What a Tryptophan and Its Greasy Neighbors Ask of an Antibody

A single tryptophan stands out on this target's binding site. It sits at the end of a helix, with small alanines, a valine and a proline nearby, and with arginines and glutamates around the edges. A good binder here has to satisfy both greasy and charged surfaces. The target is a DUF4031 domain-containing protein from Propionibacteriales, and the binder is an antibody Fv, with a heavy chain (HC) and a light chain (LC). None of these binders has been made or tested; the structures and the binding effects alike are computed.

Target sequence: MTVYVDDYRTEARVGHLTARWSHLMADSVAELVAFAGRLGLQPAWLQDKPGGVHFDVTDPTRTEAIRLGAVPIRCRSEEWRRVVDEARQQHSGPRRPRRYPVEPG

Starting binder, both chains: VH: EVKLVESGGGLVQPGGSRKLSCAASGFTFNDHGMAWVRQAPGKGPEWVAFIRRGLDIAYYADTVTGRFTISRENAKNTLYLEMSSLRSEDTAMYYCARMGDGPEIFNVFDYWGQGTSVTVSS VL: DVVMTQTPLSLPVSLGDQASISCRSSQSLLYEGEFNFLHWYLQKPGQSPKLLIYKASNRFSGVPDRFSGSGSGTDFTLKISRVEAEDLGVYFCSQALQLPYTFGGGTKLEIK

In silico complex, binder last:
Amino acid sequence: MTVYVDDYRTEARVGHLTARWSHLMADSVAELVAFAGRLGLQPAWLQDKPGGVHFDVTDPTRTEAIRLGAVPIRCRSEEWRRVVDEARQQHSGPRRPRRYPVEPG
Amino acid sequence: EVKLVESGGGLVQPGGSRKLSCAASGFTFNDHGMAWVRQAPGKGPEWVAFIRRGLDIAYYADTVTGRFTISRENAKNTLYLEMSSLRSEDTAMYYCARMGDGPEIFNVFDYWGQGTSVTVSS
Amino acid sequence: DVVMTQTPLSLPVSLGDQASISCRSSQSLLYEGEFNFLHWYLQKPGQSPKLLIYKASNRFSGVPDRFSGSGSGTDFTLKISRVEAEDLGVYFCSQALQLPYTFGGGTKLEIK
């Protein structure tokens, strides 16, 4: 149904890449993975965590996501909390967290 | 009708350079990630490089990193592969491939060109 | 890297036979319990690869229903219910779970 990208845009080192990162989320994992594929993100980069299922995206990828129809949402807004709650429910319960490469920069 | 037509192959000496082109038609080029995939005689395909839609962001196989550059010219519907420091191991048929763009067909190369041959021979 | 192993390397058949081709990956291609990022291609003699099956079991546009894909995780099978002359060539599996994208070494389907 809908894909969202927040405005976290916070500098961090993820893997070997230092960039500003935000979170790409969706109403379902299937929608998230399909949309991310359109961006050229790899399925293995998905973060399946108790804090919510998402992709980490750099600023250029965030801009392209919005161009492709992702809904920008503000961190800590009511809408953001609803979206994060949904993303948390998507987490695969018994699976151990995997260390995945993230989008190289 | 989706068409991908590669050109620019041929015989080249080790250490030489070559630029391949892939002319795309029959689809909205800008909407698709694009790749180069090569195939040595009698072998399975080997992915070489991938360039994302809408961004100048590219990924490379370890075997070509630092020597090859993938790029695209969206205004001309053309994909490029610049190859330098060529080795005998780079001898292959080089295919241009389109990444699918849809809710069902994603993370898969759905159409391939006919290929252009590169032979690196001393 | 995800290693893709195909068996057999060569599969001699008579026209009308059922054929079965195996592909095994060095790690699971099943993602989030929903997607197997495993694809099948056919390369007919003198041609480039053509997509047959995507995400393990989905036939690409124009692919006859005598082709079917099955399997999950690390073990996948491509079946042809009745081989026709146009089906001859080399079949490749590939994975698109992660970079580098990798391909199997191929299975040549040929006449006995």
């Amino acid at each position: 149904m809908t894909v969202y990208v927040d405005d976290y845009r916070t500098e961090a080192r993820v893997g070997h890449l230092t960039a500003r990162w935000s979170h790409l989320m969706a109403d379902s994992v299937a929608e998230l993975v399909a949309f991310a594929g359109r961006l050229g993100l790899q399925p293995a980069w998905l973060q399946d965590k108790p804090g919510g299922v998402h992709f980490d995206v750099t600023d250029p990828t965030r801009t392209e996501a919005i161009r492709l129809g992702a809904v920008p949402i503000r961190c800590r807004s009511e809408e953001w909390r609803r979206v994060v709650d949904e993303a948390r429910q998507q987490h695969s319960g018994p699976r151990r967290p995997r260390r995945y490469p993230v989008e190289p920069g | 009708e989706v068409k991908l037509v590669e050109s620019g192959g041929g015989l080249v000496q080790p250490g030489g350079s070559r630029k391949l082109s892939c002319a795309a038609s029959g689809f909205t080029f800008n909407d698709h990630g694009m790749a180069w995939v090569r195939q040595a005689p009698g072998k399975g395909p080997e992915w070489v490089a991938f360039i994302r839609r809408g961004l100048d962001i590219a990924y490379y196989a370890d075997t070509v990193t630092g020597r090859f550059t993938i790029s695209r010219e969206n205004a001309k519907n053309t994909l490029y592969l610049e190859m330098s420091s060529l080795r005998s191991e780079d001898t292959a048929m080089y295919y241009c491939a389109r990444m699918g763009d849809g809710p069902e067909i994603f993370n898969v190369f759905d159409y391939w060109g006919q290929g252009t041959s590169v032979t690196v021979s001393s | 890297d995800v290693v893709m192993t195909q068996t057999p390397l060569s599969l001699p058949v008579s026209l009308g036979d059922q054929a079965s081709i195996s592909c095994r990956s060095s790690q699971s291609l099943l993602y989030e319990g929903e997607f197997n990022f495993l694809h099948w291609y056919l390369q007919k003699p003198g041609q480039s690869p053509k997509l047959l099956i995507y995400k393990a079991s989905n036939r690409f546009s124009g692919v006859p229903d005598r082709f079917s894909g099955s399997g999950s995780g690390t073990d996948f099978t491509l079946k042809i219910s009745r081989v026709e002359a146009e089906d001859l060539g080399v079949y490749f599996c590939s994975q698109a779970l992660q970079l580098p994208y990798t391909f199997g070494g191929g299975t040549k389907l040929e006449i006995k």

Residues are numbered sequentially along each chain. In the starting model, the second heavy-chain loop, CDR-H2, reaches the target's Trp45, Thr61 and Glu103. CDR-H3 covers Val33, Ala34, Arg38 and Pro43. The first light-chain loop, CDR-L1, lies over Val29, Ala30, Val33, Pro43 and Leu46, while CDR-L3 meets Gln42 and Ala44. Each trial below changes one residue of the running best, which at first is the starting design.

Trial 1 changes CDR-H3. Here's my read on HC Asn107 to Val: probably a loss in affinity, and a large one. Asn107 rests against the target's Pro43. With valine, the model finds no dependable placement for the binder, so there are no new contacts to compare. Valine is greasy and cannot hydrogen bond through its side chain, which may matter here. The starting design stays the running best.

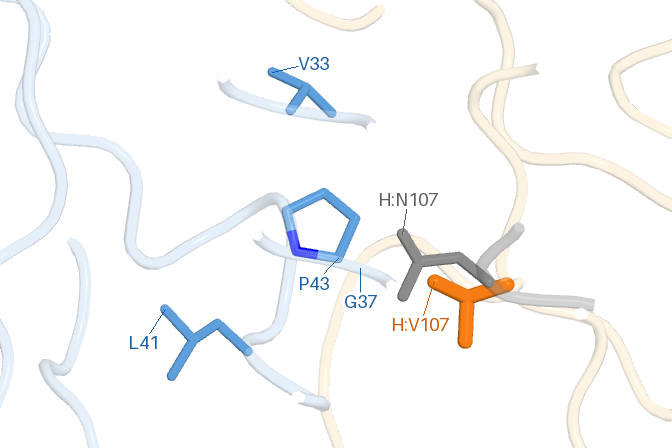
HC Asn107 to Val near target Val33, Gly37, Leu41 and Pro43, with the old side chain gray, the new one orange and the target blue. Dashes in these pictures mark polar contacts in a single prediction; a bond that most other predictions lack is treated as absent in the text.

Trial 2 turns to CDR-L3. Here LC Tyr101 to Val lowers predicted binding, by a plain margin. Tyr101 packs against the target's Gln42 and hydrogen bonds to it; Val101 keeps no steady contact. HC Phe106 shifts from Ala34 toward Gly37 and Gln42, and HC Asn107 leaves Pro43. Valine has neither a ring nor a hydroxyl, so losing the Gln42 contact is a likely cause. The starting design carries on.

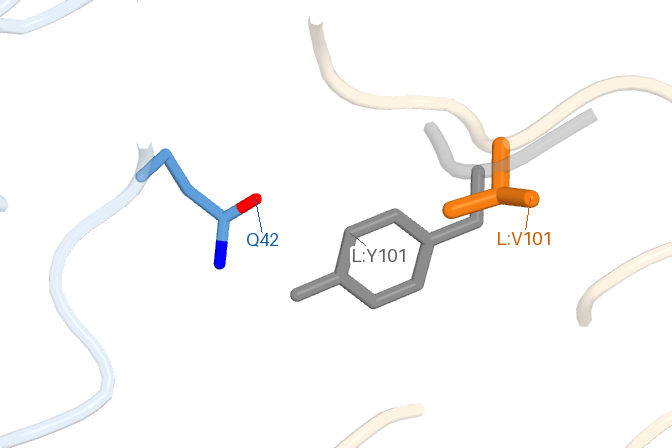
LC Tyr101 to Val beside target Gln42.

Trial 3 goes to CDR-H2. Benchmarked against the running best, the HC Gly54 to Pro variant is predicted to rank much lower for binding. Gly54 itself only grazes the target's Glu64, and the variant gives no reliable pose to inspect. Proline is far more rigid than glycine, so the loop may no longer hold the shape its neighbors need. The mutation is dropped.

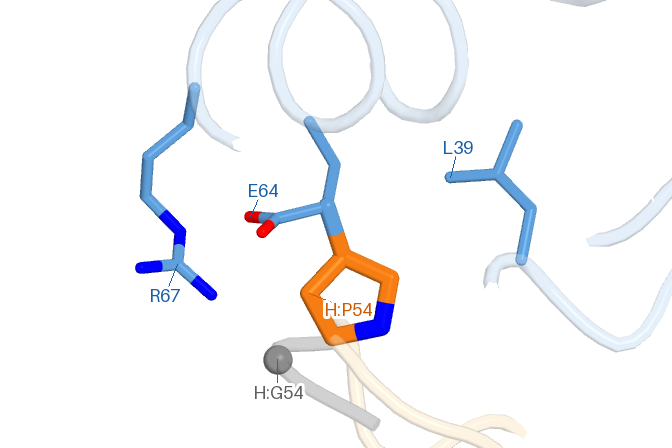
HC Gly54 to Pro near target Leu39, Glu64 and Arg67.

Trial 4 stays in CDR-H2. The HC Tyr59 to Arg substitution is predicted to reduce affinity for the target sharply. Tyr59 lies against the target's Trp45 and Pro104. No trustworthy arrangement emerges with arginine, which swaps an aromatic ring for a charged, flexible chain, probably a poor match for that greasy pair. The running best is unchanged.

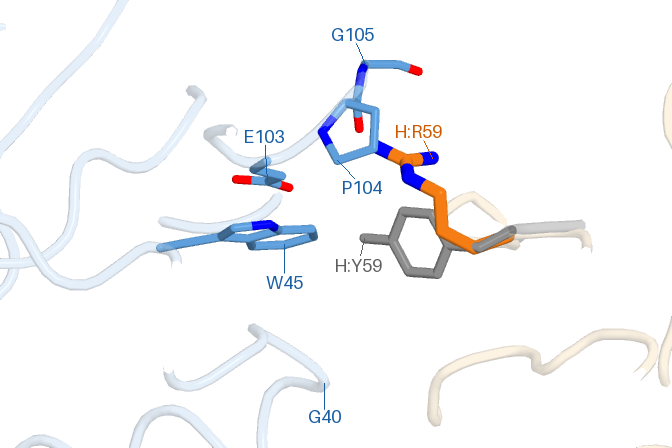
HC Tyr59 to Arg, laid onto the earlier design's pose, near target Gly40, Trp45, Glu103, Pro104 and Gly105.

Trial 5 changes another CDR-H2 residue. When introduced into this binder, HC Arg52 to Tyr is predicted to impair binding to the target severely. Arg52 does several jobs at once: it hydrogen bonds to the backbone of Leu39 and to Thr61, packs on Gly40, and forms a salt bridge with Glu103. The tyrosine variant cannot be placed with confidence. Tyrosine is unlikely to replace that whole set of contacts, and the mutation is not kept.

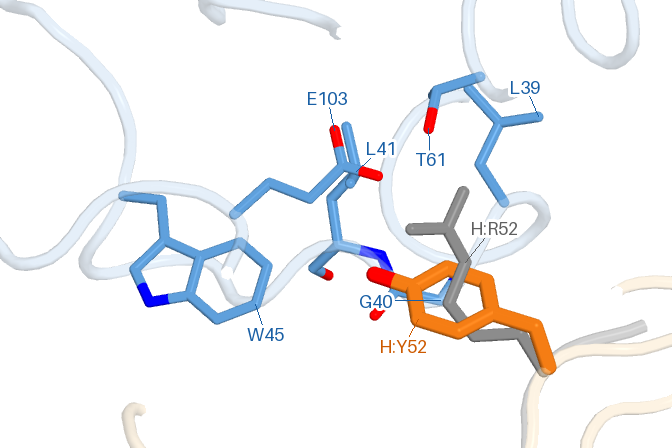
HC Arg52 to Tyr, laid onto the earlier design's pose, near target Leu39, Gly40, Leu41, Trp45, Thr61 and Glu103.

Trial 6 moves one residue along CDR-H2. Here's my read on HC Arg53 to Asn: probably a loss in affinity, of plain size. Arg53 packs on the target's Leu68 but sits near Arg38, a like charge. Asn53 removes that clash of charges and hydrogen bonds to the backbone of Arg38, yet no longer packs on Leu68. LC Glu32 also loses its hydrogen bond to Ser92, and LC Phe35 its packing on Val33. The shorter side chain's lost reach may outweigh the relief. The starting design remains in place.

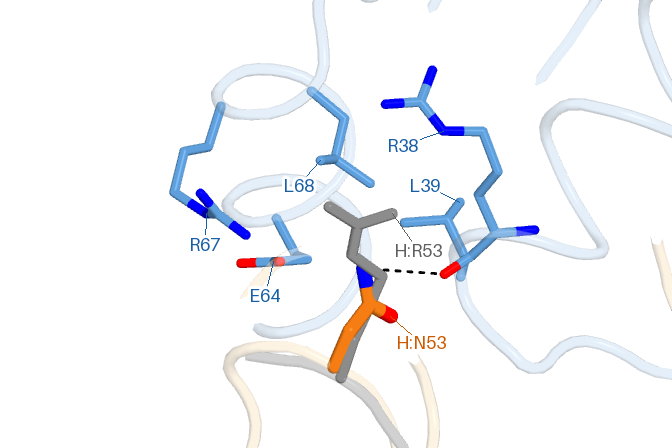
HC Arg53 to Asn near target Arg38, Leu39, Glu64, Arg67 and Leu68.

Trial 7 goes to CDR-H1. Here HC Phe29 to Val raises predicted binding, by a plain margin. Neither side chain has a steady contact with the target, so any effect must be indirect. In the new model, HC Asp31 forms a salt bridge with the target's Arg67, and HC Arg53 packs on Arg38 and Leu39. The smaller valine may let the loops settle differently, though the contacts don't prove it. This variant becomes the running best.

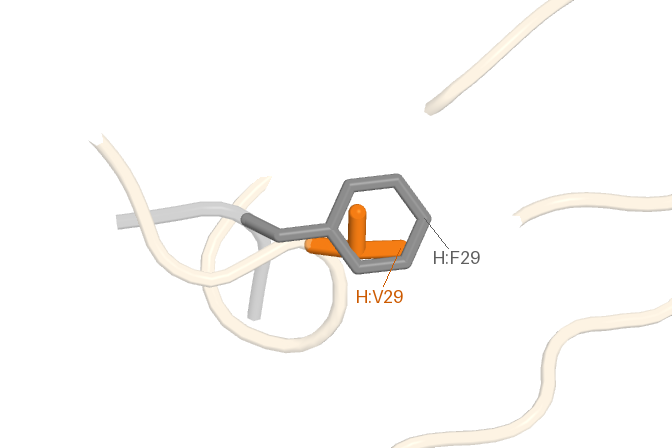
HC Phe29 to Val, with no target residue close enough to be drawn.

Trial 8, built on that new design, returns to Arg52. Benchmarked against the running best, the HC Arg52 to Lys variant is predicted to rank far lower for binding. Lysine keeps the positive charge, but again no believable pose results. Charge alone therefore seems insufficient; arginine's broader hydrogen-bonding group probably suits the cluster of Leu39, Thr61 and Glu103 better. Arg52 stays.

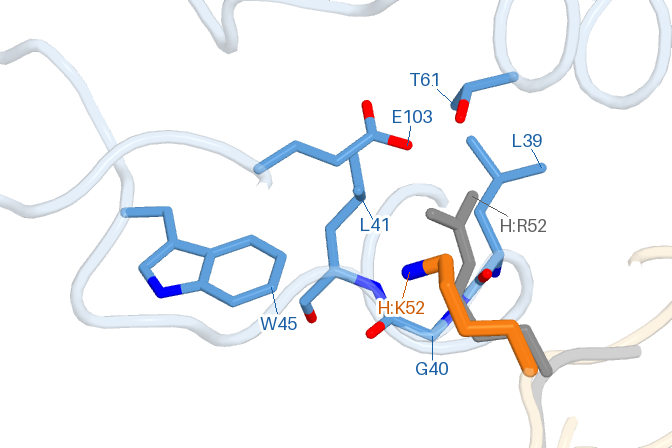
HC Arg52 to Lys, laid onto the earlier design's pose, near target Leu39, Gly40, Leu41, Trp45, Thr61 and Glu103.

Trial 9 tests CDR-L1. The LC Phe35 to Asn substitution is predicted to reduce affinity for the target by a large margin. Phe35 packs on Ala30 and Val33, and the asparagine variant has no dependable placement. A small polar side chain is likely a poor trade for an aromatic ring on this greasy helix face. The Phe29 to Val design is still the one to beat.

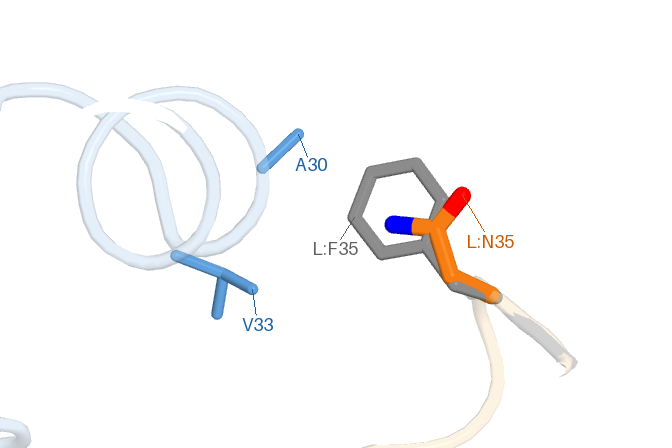
LC Phe35 to Asn, laid onto the earlier design's pose, near target Ala30 and Val33.

Trial 10 enlarges a CDR-H3 ring. When introduced into this binder, HC Phe106 to Trp is predicted to impair binding to the target, plainly but not drastically. Phe106 packs on Val33 and Ala34. Trp106 touches Val33, Ala36, Gly37, Leu41 and Pro43, and hydrogen bonds to the backbone of Leu41. Meanwhile HC Asp31 loses its salt bridge with Arg67, HC Arg53 its salt bridge with Glu64, and HC Phe50 its packing on Gly40. The bulkier ring may disturb those neighbors. It is not carried forward.

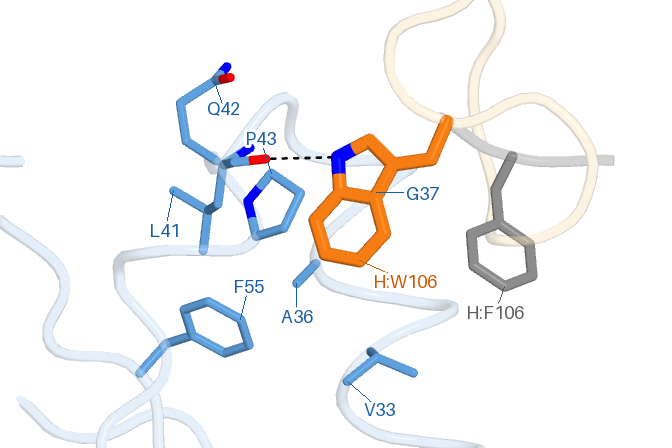
HC Phe106 to Trp near target Val33, Ala36, Gly37, Leu41, Gln42, Pro43 and Phe55.

Trial 11 repeats an earlier mutation, now in the improved background. Here's my read on HC Tyr59 to Arg: probably a loss in affinity, again a large one. Tyr59 still packs on Trp45 and Pro104, and arginine again leaves the model without a settled pose. The mismatch between a charged chain and a greasy pair remains the likeliest reason. The running best holds.

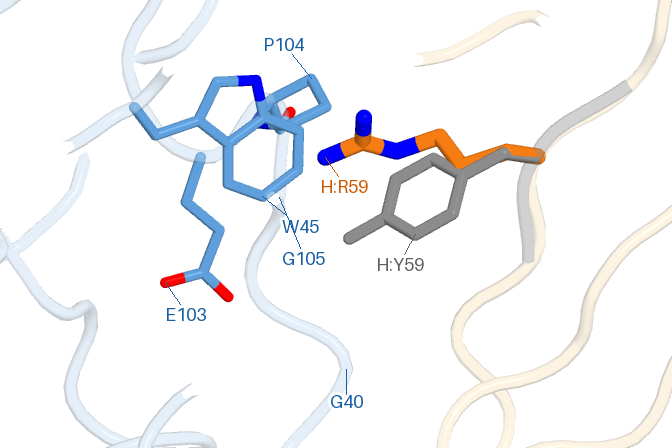
HC Tyr59 to Arg in the newer background, laid onto the earlier design's pose, near target Gly40, Trp45, Glu103, Pro104 and Gly105.

Trial 12 shortens an acid in CDR-L1. Here LC Glu32 to Asp keeps predicted binding about steady. Glu32 packs on Val29, Leu46 and Asp48, hydrogen bonds to Ser92 and pairs with Arg95, despite sitting near the like-charged Asp48. Asp32 keeps only the Val29 packing and the awkward proximity to Asp48, and HC Asp31 loses Arg67. The contacts alone would suggest a loss, so they don't explain this result. With no gain, Glu32 stays.

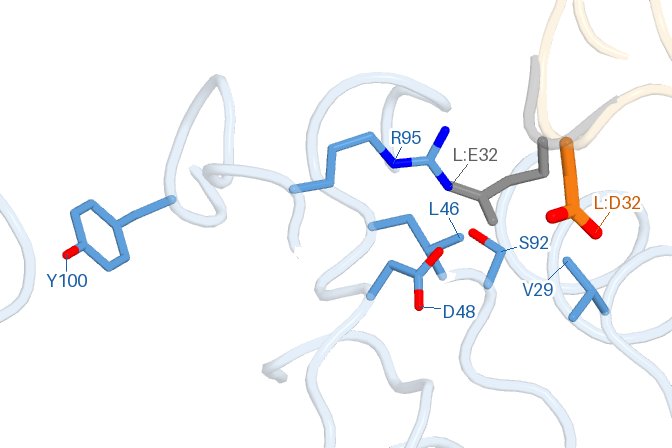
LC Glu32 to Asp near target Val29, Leu46, Asp48, Ser92, Arg95 and Tyr100.

Trial 13 moves to an acid in CDR-H3. Benchmarked against the running best, the HC Asp101 to Ser variant is predicted to rank plainly lower for binding. Asp101 packs on Arg38 and forms a salt bridge with it. Ser101 reaches Arg38 only through a hydrogen bond from its own backbone. The missing negative charge is the probable cause, and Asp101 is retained.

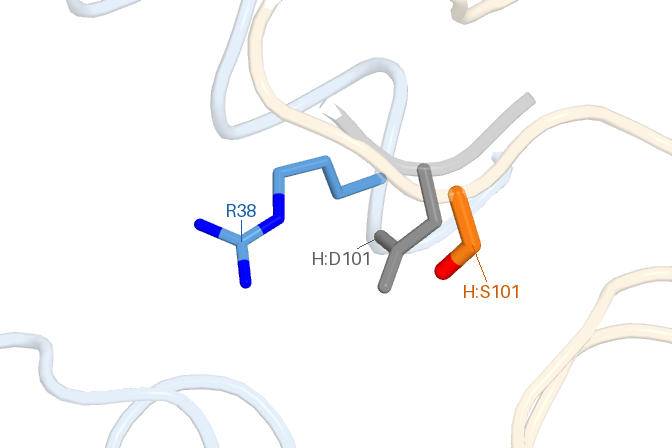
HC Asp101 to Ser beside target Arg38.

Trial 14 tries a longer, uncharged side chain at the same position. The HC Asp101 to Gln substitution is predicted to reduce affinity for the target, again plainly. Gln101 still packs on Arg38 but has no salt bridge, and HC Asp31 loses its pairing with Arg67. As with serine, the lost charge is a reasonable suspect. The running best is unchanged.

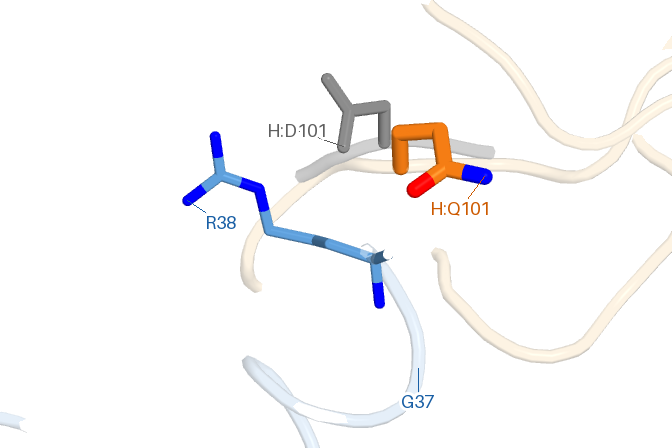
HC Asp101 to Gln near target Gly37 and Arg38.

Trial 15 returns to CDR-L1. When introduced into this binder, LC Tyr31 to Leu is predicted to improve binding to the target by a large margin. Tyr31 packs on Val33, Pro43 and Leu46 and hydrogen bonds to the backbone of Pro43. Leu31 gives up that hydrogen bond but keeps all three packing contacts, while HC Asp31 loses Arg67. A purely greasy side chain may suit this pocket better, though the contacts don't account for so large a gain. This variant, which also carries HC Val29, becomes the running best.

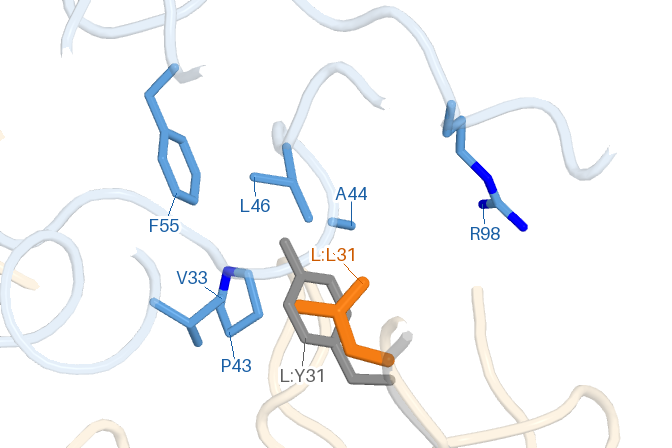
LC Tyr31 to Leu near target Val33, Pro43, Ala44, Leu46, Phe55 and Arg98.

Trial 16 also changes CDR-L1. Here's my read on LC Ser28 to Trp: probably no real difference. Neither side chain holds a steady contact with the target, which fits a neutral prediction. The one recorded change is that LC Glu32 loses its hydrogen bond to Ser92. The mutation is not adopted.

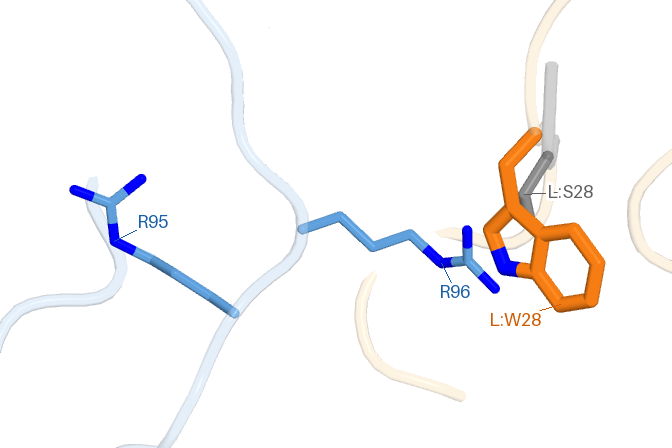
LC Ser28 to Trp near target Arg95 and Arg96.

The overall best is therefore the starting design with two mutations, HC Phe29 to Val and LC Tyr31 to Leu, predicted to bind far better than the start.

Final binder, both chains: VH: EVKLVESGGGLVQPGGSRKLSCAASGFTVNDHGMAWVRQAPGKGPEWVAFIRRGLDIAYYADTVTGRFTISRENAKNTLYLEMSSLRSEDTAMYYCARMGDGPEIFNVFDYWGQGTSVTVSS VL: DVVMTQTPLSLPVSLGDQASISCRSSQSLLLEGEFNFLHWYLQKPGQSPKLLIYKASNRFSGVPDRFSGSGSGTDFTLKISRVEAEDLGVYFCSQALQLPYTFGGGTKLEIK

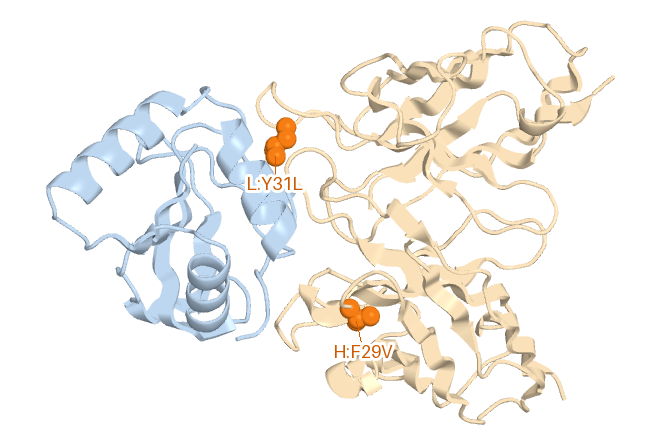
The whole final complex, with the target pale blue, the binder pale orange and the side chains that differ from the start shown as orange spheres.

What does this target want from a binder? The predictions favor an aromatic side chain at HC 59, against Trp45 and Pro104, and arginine at HC 52, where neither tyrosine nor lysine is an adequate stand-in. They favor an acid at HC 101 to pair with Arg38, and arginine over asparagine at HC 53. Phenylalanine suits HC 106 better than tryptophan, so more contacts need not mean better predicted binding.

On the light chain, they favor phenylalanine at position 35, tyrosine at 101 beside Gln42, and leucine at 31 against Val33, Pro43 and Leu46. Position 32 accepts either acid tried, and position 28 tolerates a large change. Valine at HC 29 helps without touching the target, for reasons that remain unclear.

What to avoid, on these predictions, is a charged chain against Trp45, a small polar one against Ala30 and Val33, proline at HC 54, and valine at HC 107, where asparagine meets Pro43.